An antibody approaching this site on a TfoX/Sxy family protein from Chitinophagaceae faced a surface of mixed chemistry. The site was largely helical, with acidic side chains lying beside glycine, alanine, proline and larger nonpolar residues. Covering such a surface means displacing water from charged groups while also fitting the uncharged contours between them.

The target sequence was: MAFDEKMADRVRELIAPASANVEEKKIFGGLCFMVDDKMCVGVKADHIMLRIDPALTEGALEEEGCKPMVHGGKTMPGFVFVDNSALRTKKQLEHWVERALAYNKLASPSKKKTAAAPKKKAAAKKK

The starting antibody Fv was: VH: QVQLVQSGAEVKKPGASVKVSCKASGYTSIYASVNWMRQAPGQGLEWMGWIFTGTGKTTYADKFQGRVTFTLDTSISTAYMELSRLRSDDTAVYYCARQDLSINPNQGPKWGQGTLVTVSS VL: DVVMTQSPLSLPVTLGQPASISCRSSQSLDTGFGVSLLHWYLQKPGQSPQLLIYLASHRAWGVPDRFSGSGSGTDFTLKISRVEAEDVGVYYCMQLFVRPKTFGQGTKLEIK

Predicted complex (target, then binder):
């Protein structure tokens, strides 16, 4: 398995009460939690990936176990990795997952969301 | 609700130091940044740096590096800014602003009321 | 340091009329995901600054919908659709993309 299933269970317990629209996808060798059609938390083997507030990322990177996502030599504000060693207690995990859920309310919908129900078929039946 | 109360106005001579306090009351998270800004009379805002309440790690703007020190006393929820070797152009209102790093990104930081520091020869 | 240039620096406006403030940065503030690290603040007379616009385009909590922010890259705009007496004060843009965080010079909005 390319992701820590116990960590995935812990994350699931925190995310499930936050929204009625949660989807789990196995992509890129991990388990990605999509909340309201937006990437929120990804669980990997030894760390999690979070989409957090880009304005608050610099402060987050000062915390133990938090590392930037780097693309093309540039830090990507709004995306961080957190090592499982910094997520041992429930409070440690809540700290990060709550930050990801907070930004999720402001984030734009993901371009990679699942195929929508075929609303056009329903509209065609109208006539 | 978090409220920030800063220490009172100060008058200093050139070459002295000043230490401004910023006390948070109400609910406070250990996951916050405390930013320090100043505003010279009739002028705009200038960012001086920040300190993280969770780690005590500081970042200073290069202009103030070597003259400013940020500290915390977490037992009384208070941040401090000390500026040394004061010059007359350090006369300004000094603000602390606390940003909760964990939630509510669209509420913005809470600002203290400001502390006037006057440096006169 | 990133230089933030506001225009105009003084903005007299008739009550009920629109107002527009420009902010230009010396480098791009884009994160590459449609988000720009640019905030707008209002400092009312005798008060501390307060957040108006978050991440270029999001109204902060409690900010009336007559305020809107737009722009990306190096060019940003704050608009007020109908100026009210309570909108008087100095408006600042601030970049938080690189250290040190820097502010524009301020735009003083007055009722004429």
């Amino acid at each position: 398995m390319a992701f820590d299933e116990k960590m995935a269970d812990r994350v699931r317990e925190l995310i499930a009460p936050a929204s009625a629209n949660v989807e789990e996808k196995k992509i890129f060798g991990g388990l990605c939690f999509m909340v309201d059609d937006k990437m929120c938390v990804g669980v990997k083997a030894d760390h999690i990936m979070l989409r957090i507030d880009p304005a608050l990322t610099e402060g987050a990177l000062e915390e133990e176990g938090c590392k930037p996502m780097v693309h093309g030599g540039k830090t990507m504000p709004g995306f961080v990795f957190v090592d499982n060693s910094a997520l041992r207690t429930k409070k440690q995990l809540e700290h990060w997952v709550e930050r990801a859920l907070a930004y999720n309310k402001l984030a734009s919908p993901s371009k990679k969301k699942t195929a929508a129900a075929p609303k056009k078929k329903a509209a065609a039946k109208k006539k | 609700q978090v409220q920030l109360v800063q220490s009172g106005a100060e008058v200093k001579k050139p070459g002295a130091s000043v230490k401004v306090s910023c006390k948070a009351s109400g609910y406070t998270s250990i996951y916050a940044s405390v930013n320090w800004m100043r505003q010279a009379p009739g002028q705009g805002l200038e960012w001086m740096g920040w300190i993280f309440t969770g780690t005590g790690k500081t970042t200073y703007a290069d202009k103030f590096q070597g003259r400013v020190t940020f500290t915390l006393d977490t037992s009384i929820s208070t941040a401090y800014m000390e500026l040394s070797r004061l010059r007359s152009d350090d006369t300004a209102v000094y603000y602390c602003a606390r940003q909760d790093l964990s939630i509510n990104p669209n509420q913005g930081p809470k600002w203290g009321q400001g502390t006037l520091v006057t440096v006169s020869s | 340091d990133v230089v933030m240039t506001q225009s105009p620096l003084s903005l007299p406006v008739t009550l009920g009329q629109p107002a527009s403030i420009s902010c230009r940065s010396s480098q791009s503030l884009d994160t590459g995901f449609g988000v720009s690290l640019l905030h707008w603040y209002l400092q009312k007379p005798g008060q501390s600054p307060q957040l108006l616009i978050y991440l270029a385009s999001h109204r902060a909590w409690g900010v009336p919908d007559r305020f809107s922010g737009s722009g990306s890259g190096t060019d940003f705009t704050l608009k007020i659709s109908r100026v009210e007496a309570e909108d008087v004060g100095v408006y600042y843009c601030m970049q938080l993309f690189v250290r040190p965080k820097t502010f524009g010079q301020g735009t003083k909005l007055e009722i004429k």

All structures and binding outcomes described here were computed rather than measured. Residues are numbered sequentially along each chain, with H: and L: marking the antibody's heavy and light chains; unprefixed residues belong to the target.

Phenylalanine in place of H:Ser102, in CDR-H3, was predicted to be neutral. The serine lay against Arg99, and the ring kept that contact while also reaching His95. The wider reach brought no evident advantage, and the starting sequence remained the best design so far.

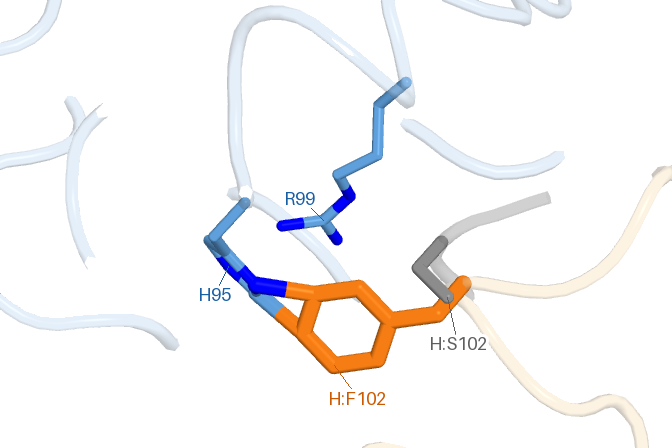
Phenylalanine (orange) in place of H:Ser102 (gray), with target residues His95 and Arg99 (blue). These views use one predicted model apiece and draw its polar contacts as dashes; the description keeps to bonds found in a majority of the models.

With phenylalanine in place of H:Tyr31, in CDR-H1, predicted binding was essentially unchanged. Both rings rested on Glu63 and His95, suggesting that the hydroxyl contributed little. The tyrosine was retained.

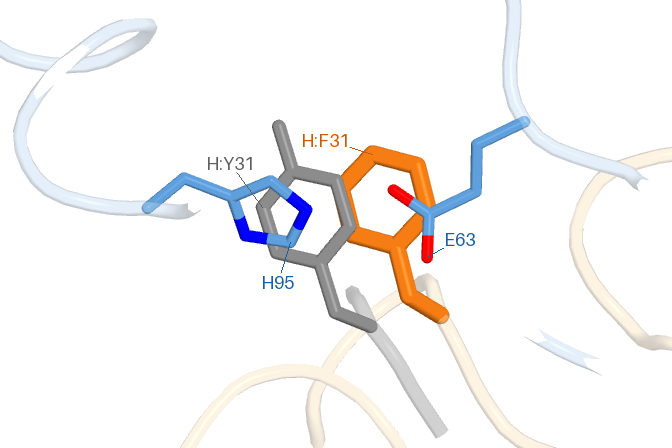
Phenylalanine in place of H:Tyr31, beside Glu63 and His95.

Glutamate in place of L:Phe33, in CDR-L1, performed about as well as the starting design in silico. The phenylalanine touched Met76 and Phe79, whereas glutamate kept only Phe79, and H:Lys57 ceased to pack against Glu62. An aromatic ring appeared dispensable in this background, but the mutation offered no gain and was not kept.

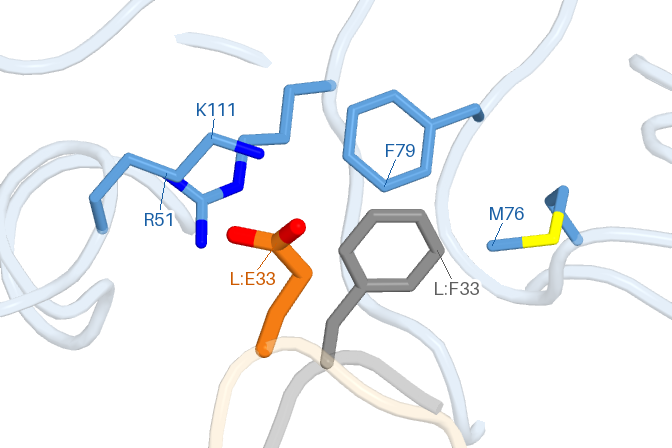
Glutamate in place of L:Phe33, with Arg51, Met76 and Phe79.

Threonine in place of H:Ile103, in CDR-H3, had no appreciable predicted effect. Neither side chain made lasting contact with the target, which may explain why the change in polarity mattered so little. The starting design stood.

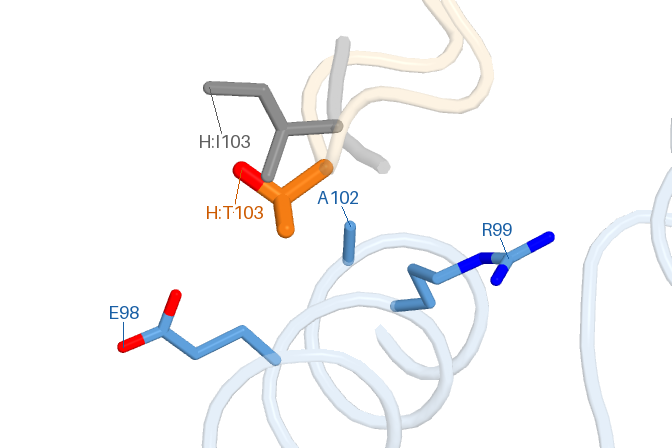
Threonine in place of H:Ile103, with Glu98, Arg99 and Ala102.

A variant with methionine in place of H:Tyr31 and alanine in place of H:Phe52, in CDR-H2, was predicted to bind far worse. The tyrosine had covered Glu63 and His95, and the phenylalanine Glu62. The variant could not be placed reliably on the target, leaving its contacts unknown. Removing both rings plausibly deprived the interface of broad packing surfaces, although neither mutation could be blamed individually.

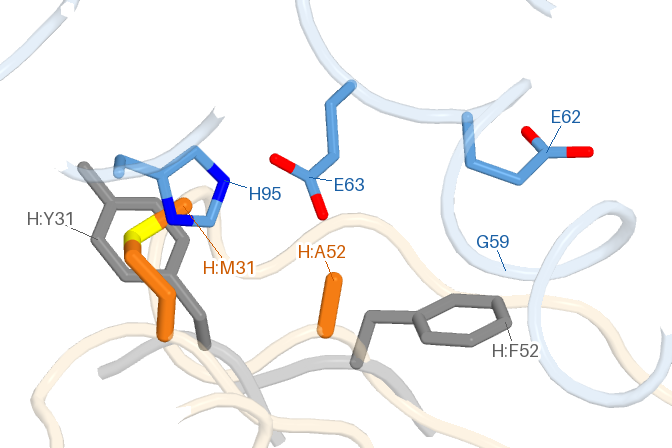
Methionine in place of H:Tyr31 and alanine in place of H:Phe52, with Glu62, Glu63 and His95.

Serine in place of H:Pro105, in CDR-H3, together with arginine in place of L:Leu37, in CDR-L1, had a strongly negative predicted effect. The proline had met Asp53 and Leu106, while the leucine sat against Pro54, Ala55 and Pro77. No dependable binding geometry emerged. A long, charged side chain may have suited the leucine's nonpolar patch poorly, and losing proline may have loosened CDR-H3, but the two effects were not separated.

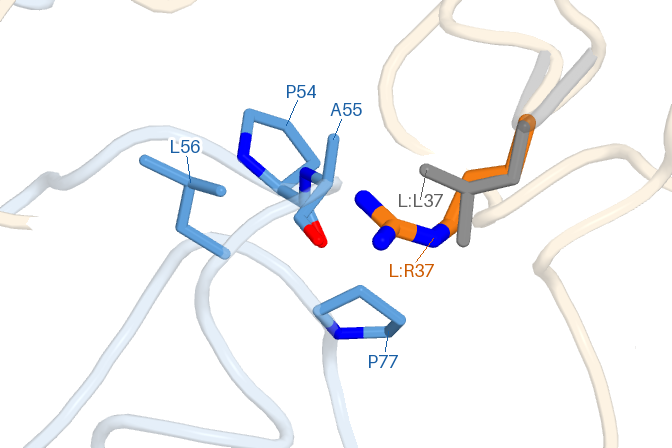
Arginine in place of L:Leu37, overlaid on the earlier design's pose, with Pro54, Ala55, Leu56 and Pro77.

Combining isoleucine in place of L:Phe33 with tyrosine in place of L:Arg99, in CDR-L3, was expected to give a much weaker binder. The phenylalanine had contacted Met76 and Phe79, and the arginine had formed salt bridges with Glu58 and Glu62; how the variant would sit was uncertain. Since L:Phe33 had tolerated glutamate, loss of the positive charge seemed the likelier cause, though harm from the branched isoleucine could not be excluded. None of these three double mutants was carried forward.

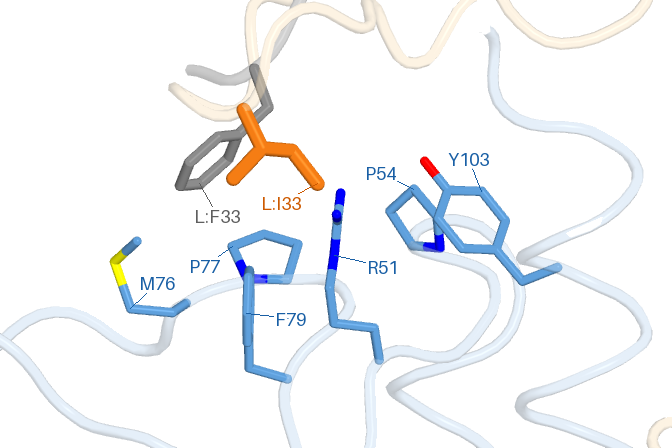
Isoleucine in place of L:Phe33, with Met76, Pro77 and Phe79.

Leucine in place of H:Ser33, in CDR-H1, was predicted to be beneficial. The serine had no persistent partner on the target, whereas leucine reached Gly59. Glycine leaves the surface of a helix exposed, and leucine probably filled the space above it. A salt bridge also appeared between L:Lys101 and Glu58. This variant became the best design so far.

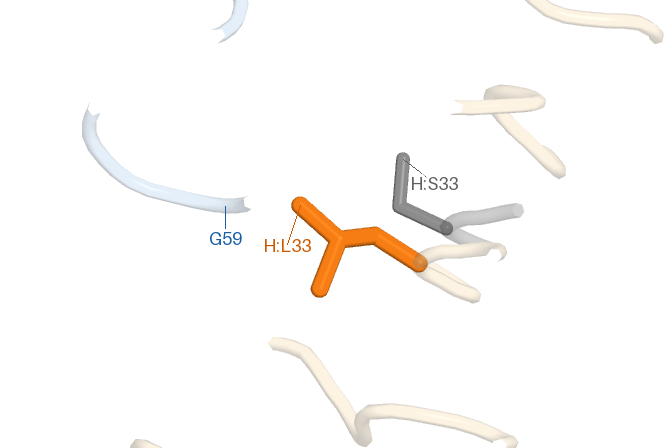
Leucine in place of H:Ser33, next to Gly59.

Asparagine in place of L:Thr31 and glutamate in place of L:Phe33, both in CDR-L1, underperformed that design in silico. Asparagine preserved the threonine's contact with Pro77 and added a hydrogen bond to its backbone. Glutamate kept Phe79 and paired with Arg51 but gave up Met76, while L:Leu37 lost Ala55. The new polar interactions may not have repaid the cost of shedding water and losing packing. Glutamate alone had been neutral in the earlier background, so the asparagine, the combination or the changed background could have been responsible. Neither mutation was kept.

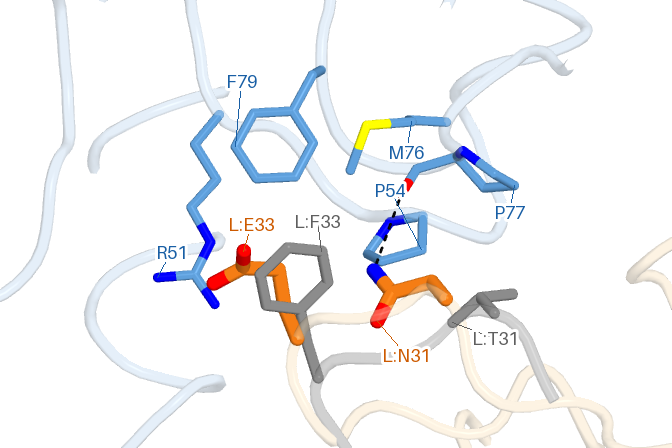
Asparagine in place of L:Thr31 and glutamate in place of L:Phe33, with Arg51, Met76, Pro77 and Phe79.

Tryptophan in place of H:Leu33 was predicted to bind worse. Like leucine, it touched Gly59, and it extended to Glu62, while H:Pro105 gained contact with Ala102. However, the salt bridge from L:Lys101 to Glu58 disappeared. The bulky indole may have shifted the interface at the expense of that pairing, and leucine was retained.

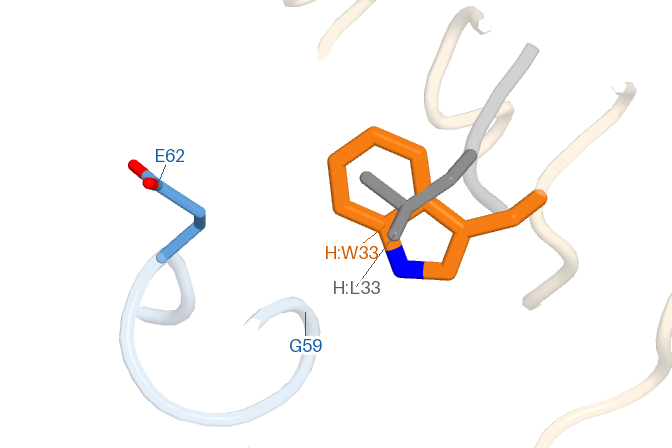
Tryptophan in place of H:Leu33, with Gly59 and Glu62.

For isoleucine in place of H:Leu33 with glutamine in place of H:Thr59, in CDR-H2, the predicted effect was negative. Isoleucine still met Gly59, glutamine lost the threonine's marginal contact with Glu62, and H:Trp50 gained packing against that glutamate. These small shifts did not clearly explain the outcome or assign it to either mutation, and the pair was set aside.

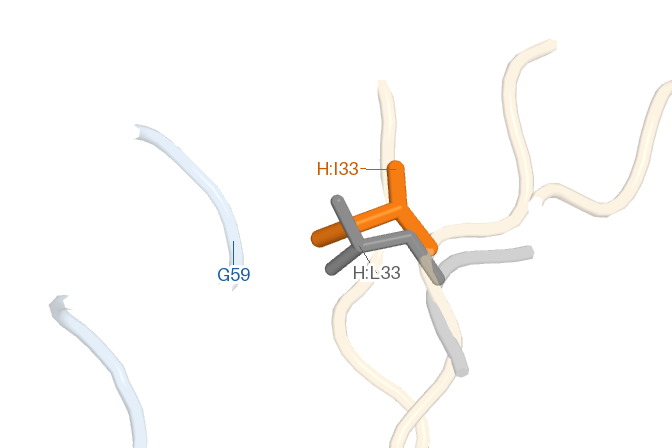
Isoleucine in place of H:Leu33, next to Gly59.

Proline in place of H:Ile103, with tyrosine in place of L:Val98 in CDR-L3, outperformed the best design so far in silico. Unlike isoleucine, proline settled against Glu98 and Arg99, while neither light-chain side chain engaged the target consistently. Elsewhere, H:Trp50 gained Glu62 and H:Pro105 lost Asp53. Proline restricts the backbone and may have held CDR-H3 against the target helix, although this comparison alone could not divide the credit. Both mutations were carried forward.

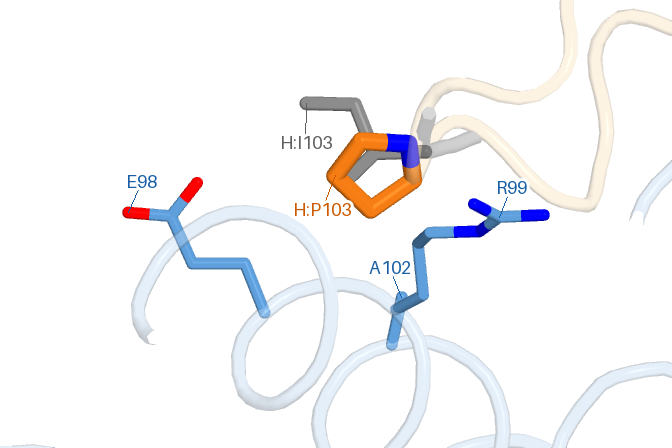
Proline in place of H:Ile103, with Glu98, Arg99 and Ala102.

Tyrosine in place of L:Val35, in CDR-L1, was predicted to be strongly deleterious. Valine had rested on Pro54; tyrosine instead reached Tyr103 and Ala107, and L:Leu55 came to pack on Pro54. The ring was probably too large for the valine's niche, and its new contacts apparently did not compensate. Valine stayed.

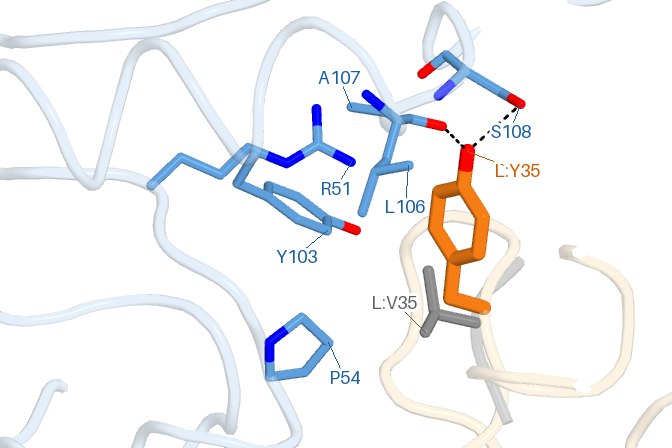
Tyrosine in place of L:Val35, with Pro54, Tyr103 and Ala107.

The variant carrying valine in place of L:Phe33 and arginine in place of L:Leu55, in CDR-L2, was expected to be a far weaker binder. The phenylalanine had covered Met76 and Phe79, while the leucine only grazed Asp53, Pro54, Ala55 and Tyr103. The modelled complex was too uncertain to define new contacts. Arginine may have been hard to accommodate despite the nearby aspartate, or the branched valine may have disturbed CDR-L1. Both mutations were discarded.

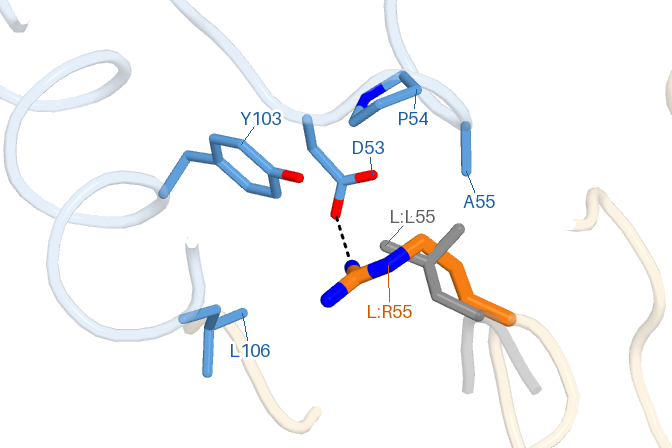
Arginine in place of L:Leu55, with Asp53, Pro54, Ala55 and Tyr103.

Threonine in place of H:Pro103 was predicted to bind worse and was not adopted. The proline's contacts with Glu98 and Arg99 vanished without replacement, H:Trp50 lost Glu62, and H:Pro105 regained Asp53. This reversal occurred with L:Tyr98 still present, supporting a contribution from proline itself. It also agreed with the earlier equivalence of threonine and isoleucine, neither of which held on to the target.

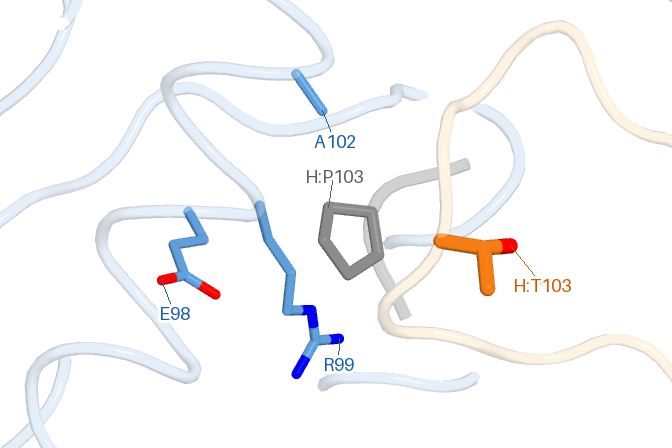
Threonine in place of H:Pro103, with Glu98, Arg99 and Ala102.

The best design overall combined H:Leu33, H:Pro103 and L:Tyr98. It was predicted to bind far better than the start, and its interface was modelled with confidence.

Its sequence was: VH: QVQLVQSGAEVKKPGASVKVSCKASGYTSIYALVNWMRQAPGQGLEWMGWIFTGTGKTTYADKFQGRVTFTLDTSISTAYMELSRLRSDDTAVYYCARQDLSPNPNQGPKWGQGTLVTVSS VL: DVVMTQSPLSLPVTLGQPASISCRSSQSLDTGFGVSLLHWYLQKPGQSPQLLIYLASHRAWGVPDRFSGSGSGTDFTLKISRVEAEDVGVYYCMQLFYRPKTFGQGTKLEIK

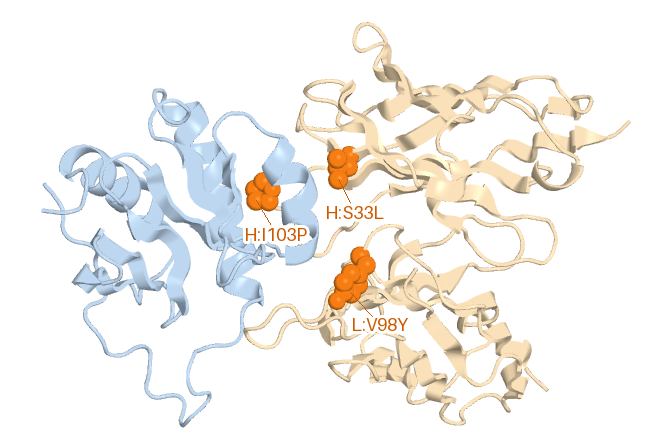
The final complex, with the target pale blue, the antibody pale orange and side chains that differ from the start as orange spheres.

Taken together, the predictions favored closely fitted packing, with positive charges facing the target's glutamates. In the final model, L:Arg99 and L:Lys101 paired with Glu58 and H:Lys57 with Glu62, while the rings of H:Tyr31, H:Trp50 and H:Phe52 lay along the same acidic stretch. Gly59 was best served by the medium-sized H:Leu33, and Glu98 and Arg99 by the rigid H:Pro103. The patch formed by Pro54, Ala55 and Pro77 appeared to suit the aliphatic L:Val35 and L:Leu37. Phenylalanine was tolerated at H:Tyr31 and H:Ser102, and the role of L:Tyr98 remained unresolved.

The predictions disfavored tryptophan at H:Leu33, tyrosine at L:Val35 and threonine at H:Pro103. On the less direct evidence of paired mutations, they also argued against removing the rings of H:Tyr31 and H:Phe52 together, sacrificing the charge of L:Arg99, placing isoleucine or valine at L:Phe33, or introducing arginine beside Pro54 and Ala55. Added bulk or new polar bonds were not in themselves enough to improve predicted binding.